Side-chain swaps in a minibinder against a PspA-associated domain

The target was a PspA-associated domain-containing protein from Propionibacteriaceae.

Target sequence: MIVRIVGLGQWRIPDQLVKPLNVLDDLVMRAVDNRDDESLADLLSEMADLVKESGVALSDEPVVLSDLMIPNPTTSLDEVAEWLQESRKEDGLIPG

Starting minibinder: SREIMNLLKQVAETSSVERAKALLRRAIKGVKELPLTAAEAKEALFLLLKVAEKWKEQHPEDEEVIRLFLKAEFLLYRRVKREQRREEEARQ

Folding the sequences together gives this model.
């Protein structure tokens, strides 16, 4: 499957990583609800590291649509909260 | 429409950080409000990514410019997925 990290690029990862990524996504949502900046930053970094370490980087030319998208690890809590509200209709940060 | 593409081209051409911010804010508004096909949204996303890479190479980092690029990328990506879903459903 293909995962995009906003601002960094796309990786092809084993499908088996979906469950660990969903666990981290749940923890991200809890950190946002609790206004826990430090946990959020650590969780976003952990998600990015998991993708980068387990995946093969893909070129952005041409743009390939990913199955999942996660925020850049430098994204602030307020921005993640805003993005969750804007994407909320049926999906968390990882649609699926 | 082509307005979003023209705004992104102007971001690539300007040397002014403040003008780049204004142009990016207008592009973001267009992504939210203008009618786009999936193909048009994909084309805009591709151009945005190229412009963002070029901008980072040619200009000192600015937190708001970076934030606006990231927001535009997120919105265009979501728009491409949404329009693809709608177009697929319409064919059936």
């Amino acid at each position: 499957m293909i995962v995009r990290i906003v601002g960094l690029g796309q990786w092809r990862i084993p499908d088996q990583l979906v469950k660990p990524l969903n666990v981290l996504d749940d923890l991200v949502m809890r950190a946002v609800d609790n206004r826990d900046d430090e946990s959020l930053a650590d969780l976003l970094s952990e998600m990015a590291d998991l993708v980068k370490e387990s995946g093969v980087a893909l070129s952005d030319e041409p743009v390939v649509l990913s199955d999942l998208m996660i925020p850049n690890p430098t994204t602030s809590l307020d921005e993640v909260a805003e993005w969750l509200q804007e994407s909320r209709k049926e999906d968390g940060l990882i649609p699926g | 429409s082509r307005e979003i593409m023209n705004l992104l081209k102007q971001v690539a051409e300007t040397s002014s950080v403040e003008r780049a911010k204004a142009l990016l804010r207008r592009a973001i508004k267009g992504v939210k409000e203008l009618p786009l096909t999936a193909a048009e949204a994909k084309e805009a996303l591709f151009l945005l990514l190229k412009v963002a890479e070029k901008w980072k190479e040619q200009h000192p980092e600015d937190e708001e410019v970076i934030r606006l690029f990231l927001k535009a990328e997120f919105l265009l990506y979501r728009r491409v997925k949404r329009e693809q879903r709608r177009e697929e459903e319409a064919r059936q």

Every structure here was predicted, and every binding outcome was inferred from those predictions rather than measured.

Design 1. If E73Y were made, binding would probably be compromised, according to the prediction. The swap replaced an acid on the binder's fourth helix with a bulky aromatic ring. Neither version could be placed reliably on the target, so no contact explained the decline. The starting binder remained the current lead.

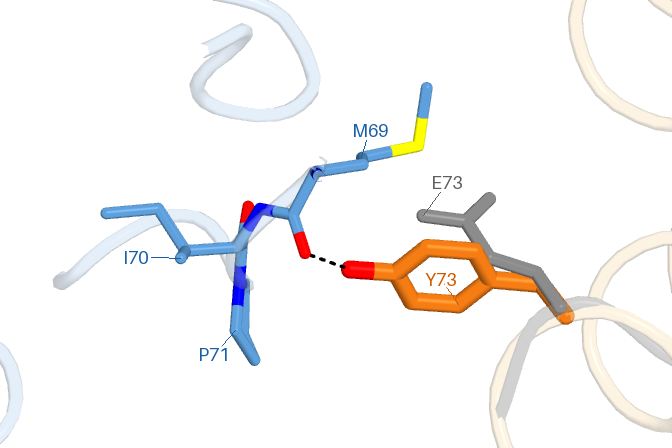
E73Y near target Met69, Ile70 and Pro71, with the old binder laid onto the new pose, the old side chain gray, the new one orange and target residues blue. These views use one predicted model apiece and draw its polar contacts as dashes; a bond that most other predictions lack is treated as absent in the text.

Design 2. If F74L was introduced, binding was expected to stay about the same. The fourth helix lost a ring but stayed hydrophobic at this position. With the binder's placement uncertain before and after, the tie said little about what its Phe74 could contribute, and the swap was not kept.

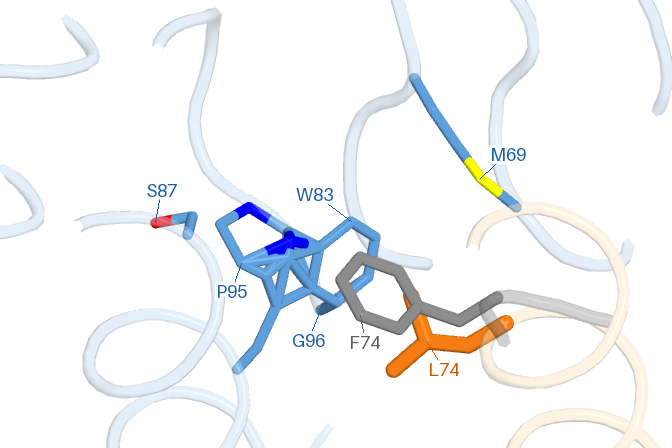
F74L beside target Met69, Trp83 and Ser87.

Design 3. The K32V variant, set against the current lead, was predicted to bind tighter. A long, charged side chain on the second helix became a short hydrophobic one, and the binder now took up a credible position on the target. Its Val32 only grazed target Glu86, so the benefit may have been indirect, perhaps through the packing of the binder's own helices. K32V was carried forward.

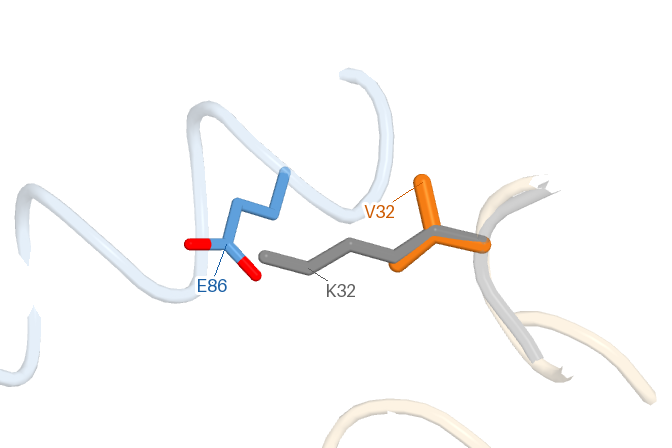
K32V near target Glu86, with the old binder laid onto the new pose.

Design 4. In the modelled complex, L49K was a strongly affinity-reducing change. Leu49, on the binder's third helix, had lightly touched target Arg4 and Val63; with lysine there, the binder no longer had a well-defined placement. A positive charge plausibly sat badly between an arginine and a hydrophobic valine, however light the original contact. The leucine was retained.

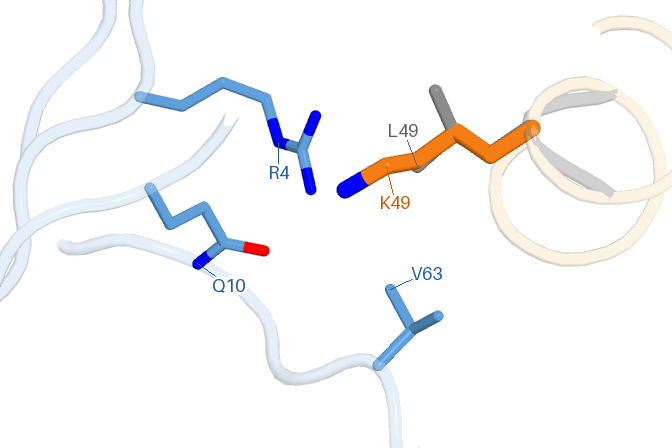
L49K near target Arg4, Gln10 and Val63, with the variant laid onto the earlier design's pose.

Design 5. Following V80I, the target was predicted to be bound less well than by the current lead. Both side chains rested against target Leu65 from the fourth helix, and binder Arg82 gained a contact with target Arg88. That pairing brought like charges together, but the contacts did not clearly explain the loss. The swap was dropped.

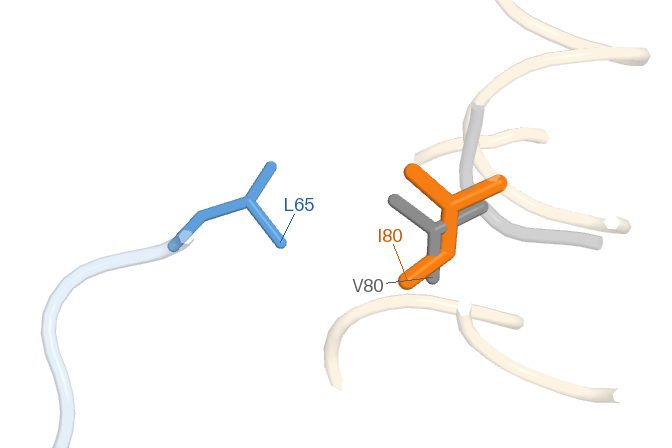
V80I beside target Leu65.

Design 6. If F46K, E64P and Q84R were made together, predicted binding would be essentially untouched. On the binder's third helix, Lys46 lay against target Val63 as the phenylalanine had. On its fourth, neither Glu64 nor Pro64 engaged the target consistently, while Arg84 pressed on target Leu65, which the glutamine had only brushed. Binder Lys81 also gained a hydrogen bond to the backbone of target Asp67. Gains and losses may have cancelled, or each swap may have mattered little. None was kept.

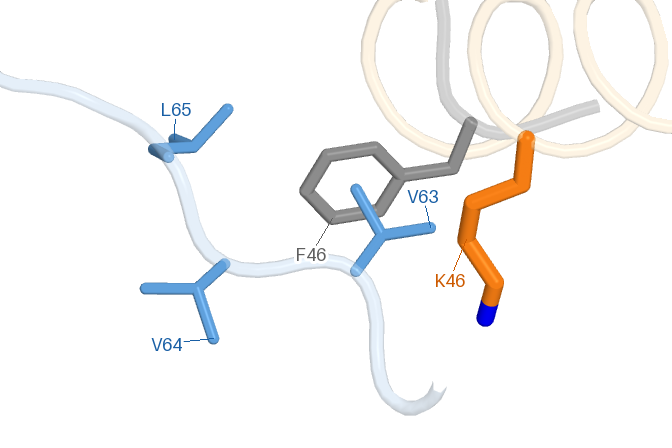
F46K beside target Val63, Val64 and Leu65.

Design 7. If L45Y was introduced, binding was expected to improve greatly. Leu45, on the binder's third helix, had scarcely reached target Leu65. Tyrosine settled against both that loop residue and Met69 on a target strand, and binder Glu73 came into contact with target Arg4. The longer, flatter side chain apparently spanned a hydrophobic surface that leucine could not cover. L45Y joined K32V in the current lead.

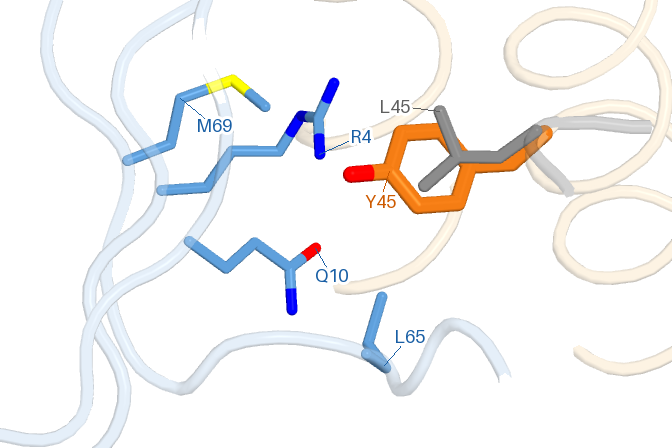
L45Y among target Arg4, Gln10, Leu65 and Met69.

Design 8. The variant with K71F, Y77M and R82K, set against the current lead, was predicted to bind far more weakly. All three swaps lay on the fourth helix. Binder Lys71 had formed salt bridges with target Glu82 and Glu86 while leaning on Trp83; phenylalanine touched the same residues but could not pair with their charges. Binder Tyr77 had lain along target Leu65, Ser66, Leu68 and Met69, hydrogen bonding to the backbone of Ser66, Asp67 and Leu68; methionine kept only the packing against Ser66 and Met69. Binder position 82 traded a hydrogen bond to the backbone of target Ser87 for a salt bridge with Glu90. Elsewhere, packing on target Met69 and Leu84 thinned, although binder Arg67 gained a hydrogen bond to target Thr74. The lost polar contacts were a likely cause, but no single swap could be blamed, and all were discarded.

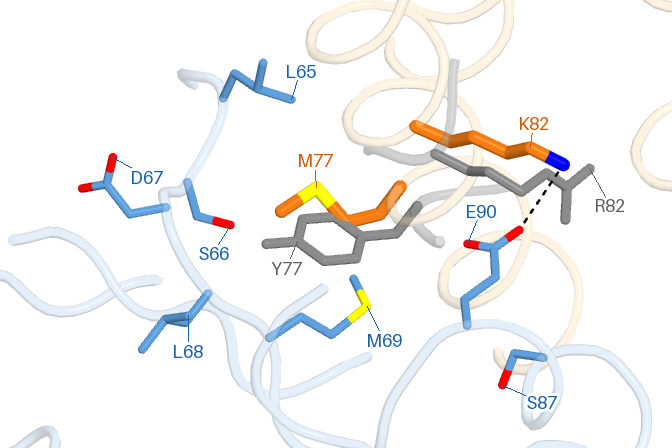
Y77M and R82K with target Leu65 through Met69, Ser87 and Glu90.

Design 9. In the modelled complex, the combination of L48N, E53R and L70Y was affinity-enhancing. On the binder's third helix, position 48 made no lasting target contact in either form, and Arg53 just reached target Asp60. On its fourth, Tyr70 kept the leucine's contacts with target Val6 and Trp83 and added Gly7. Binder Arg67 also gained hydrogen bonds to target Thr74, including its backbone, and binder Lys71 packed against target Glu82. The broader ring was a plausible contributor, but its effect was not isolated. All three swaps entered the current lead.

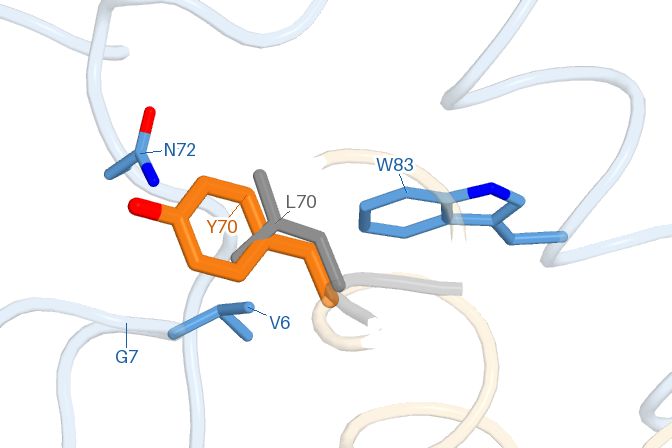
L70Y among target Val6, Gly7, Asn72 and Trp83.

Design 10. Following Y77L, the target was predicted to be bound less well than by the current lead. Leucine touched only target Met69, giving up the tyrosine's other packing and its hydrogen bonds to the backbone from Ser66 to Leu68. Binder Tyr45 and Glu73 also lost contact with target Met69, as did binder Leu75 with target Trp83. This stretch seemed to need a ring with a polar tip, which neither leucine nor the earlier methionine supplied. The tyrosine stayed.

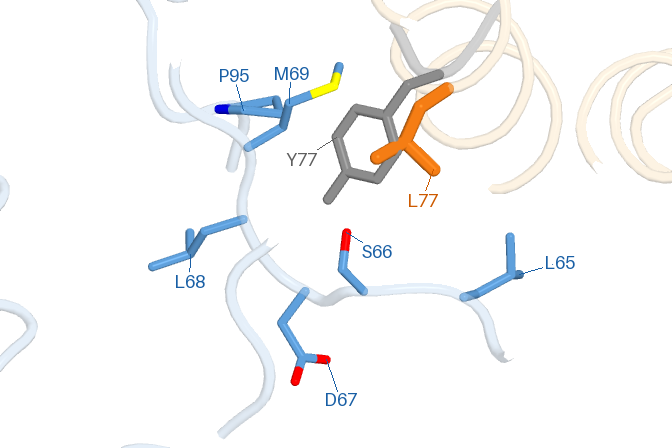
Y77L beside target Leu65 through Met69 and Pro95.

Design 11. If I28V were made, predicted binding would be much the same. Both side chains, on the binder's second helix, merely skimmed target Glu86, so removing a methyl group probably changed little at this edge of the interface. A new contact between binder Phe74 and target Val6 brought no evident benefit, and the current lead stood.

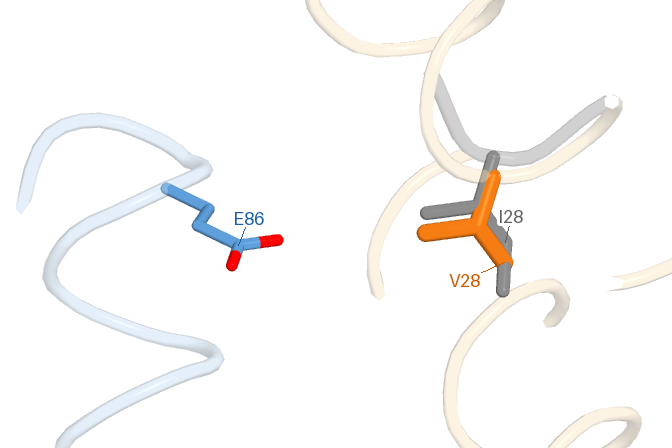
I28V near target Glu86.

Design 12. If R78S was introduced, binding was expected to stay about the same. Arg78, on the binder's fourth helix, had packed against target Ser87 and hydrogen bonded to it and to the backbone of Gly92. Serine made only glancing contact with target Ser87 and Lys89. Binder Phe74 exchanged target Leu84 for Lys89, and binder Leu75 left target Trp83. The contacts did not readily explain the tie, though exposed hydrogen bonds often contribute little because water can replace them. The swap was not adopted.

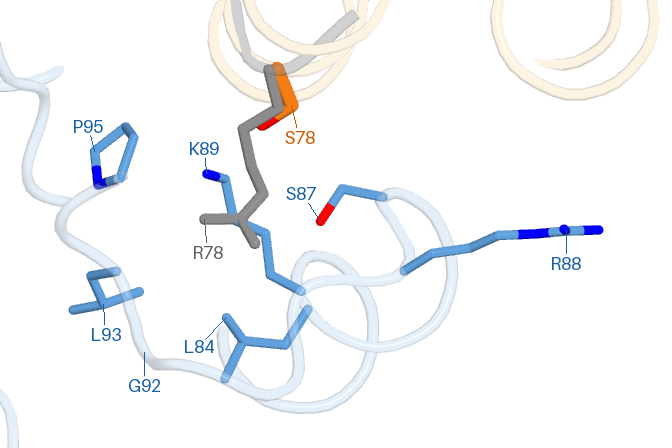
R78S near target Leu84, Ser87, Lys89 and Gly92.

Design 13. The E73F variant, set against the current lead, was predicted to bind far more weakly. Binder Glu73 had nestled against target Arg4, Val6 and Met69, forming a salt bridge with Arg4 and a hydrogen bond to the backbone of Gly7. Phenylalanine preserved the packing but neither polar interaction. Binder Arg67 also lost its links to target Glu79 and the Thr74 backbone, and binder Lys71 no longer packed against target Glu82. Filling the space was apparently no substitute for pairing the charge, and the swap was rejected.

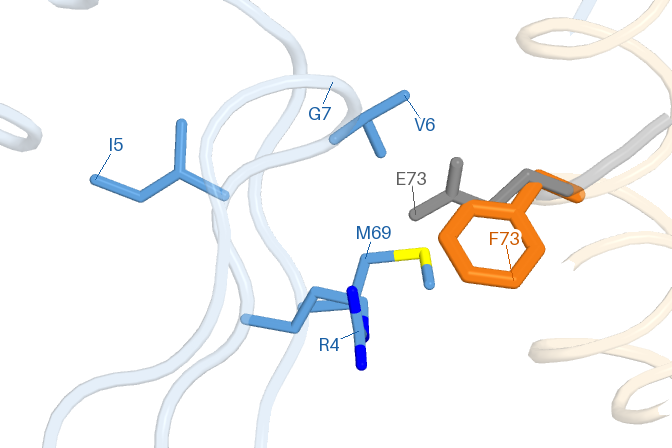
E73F among target Arg4, Val6, Gly7 and Met69.

Design 14. In the modelled complex, E73M was an affinity-reducing change. Methionine still met target Val6 and Met69 but lost Arg4 and Gly7. Binder Tyr45 picked up a hydrogen bond to target Arg4, while binder Lys42, Leu49 and Arg67 lost contacts with target Leu65, Val63 and the Thr74 backbone, respectively. A flexible chain may have been easier to accommodate than phenylalanine's ring, yet it offered no carboxylate. The glutamate was retained.

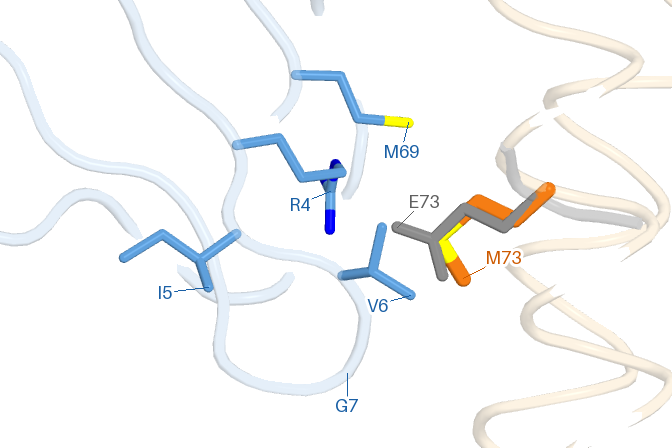
E73M among target Arg4, Val6, Gly7 and Met69.

Design 15. Following I28Y, R67Q and F74R, the target was predicted to be bound far less well than by the current lead. Binder Tyr28 lost the isoleucine's faint contact with target Glu86. Binder Gln67 only brushed target Thr74 and Glu79, where arginine had made hydrogen bonds and a salt bridge. Binder Phe74 had occupied a hydrophobic patch of target Met69, Trp83, Leu84 and Leu93; arginine kept Trp83 but otherwise paired with Glu82 and Glu86. Binder Lys42, Tyr45 and Tyr70 also lost packing, although its Arg78 gained contacts with target Glu86. Vacating the patch and loosening position 67 could both have hurt, and their shares could not be separated. None of the swaps was kept.

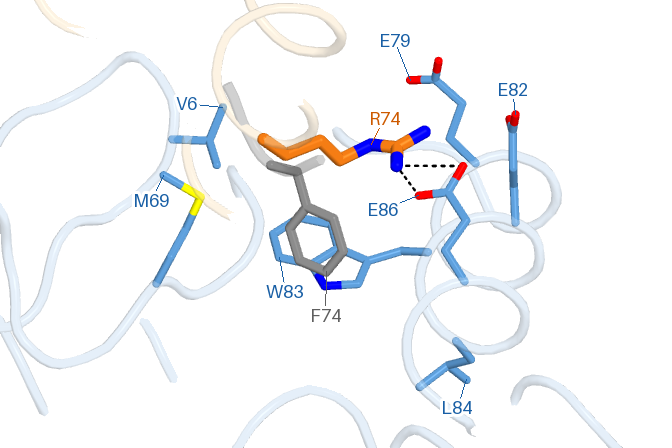
F74R among target Met69, Glu82, Trp83, Leu84 and Glu86.

Design 16. If E73Q were made, the prediction was that binding would probably be compromised. Glutamine, nearly glutamate's shape but uncharged, kept target Val6 and Met69 while losing Arg4 and Gly7. Binder Tyr45 gained a hydrogen bond to target Arg4 and binder Phe74 reached target Pro71, but binder Leu49 and Arg67 lost their respective holds on target Val63 and Thr74. So conservative a swap pointed to the negative charge itself, consistent with the declines for tyrosine, phenylalanine and methionine. The current lead was unchanged.

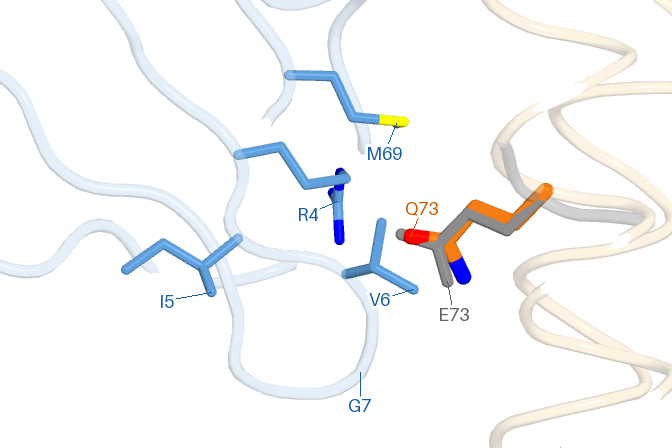
E73Q among target Arg4, Val6, Gly7 and Met69.

The best binder overall was design 9, carrying K32V, L45Y, L48N, E53R and L70Y. Its interface was modelled with confidence, and it was predicted to bind far better than the start.

Final sequence: SREIMNLLKQVAETSSVERAKALLRRAIKGVVELPLTAAEAKEAYFLNLKVARKWKEQHPEDEEVIRLFYKAEFLLYRRVKREQRREEEARQ

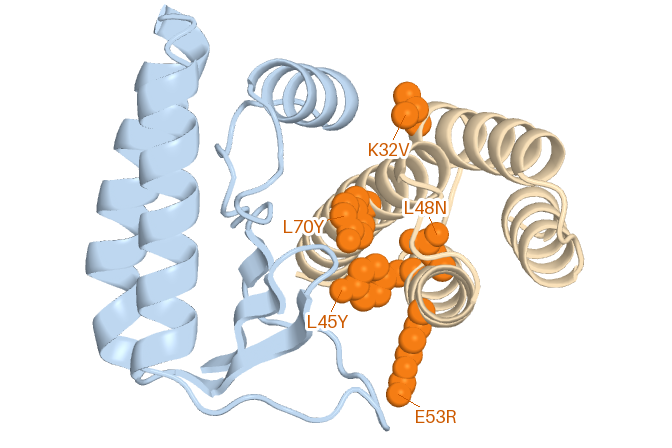
The whole final complex, with the target pale blue, the binder pale orange and side chains that differ from the start as orange spheres.

The predictions favored an interface carried by the binder's third and fourth helices. The clearest preferences were for binder Tyr45 across target Leu65 and Met69, binder Glu73 paired with target Arg4, and binder Tyr77 hydrogen bonded to the target backbone from Ser66 to Leu68. Single swaps also favored valine over lysine at binder position 32, leucine over lysine at 49, and valine over isoleucine at 80.

Less directly, grouped swaps supported binder Tyr70 against target Val6, Gly7 and Trp83, binder Phe74 on the hydrophobic patch around target Trp83, and the positive charges of binder Arg67 and Lys71 facing target Glu79, Glu82 and Glu86. Binder positions 28 and 78 tolerated smaller side chains. The changes to avoid in the binder, as far as the predictions showed, were removing the charge at 73, replacing the tyrosine at 77 with a nonpolar chain, placing a positive charge at 49 and, more tentatively, putting one at 74.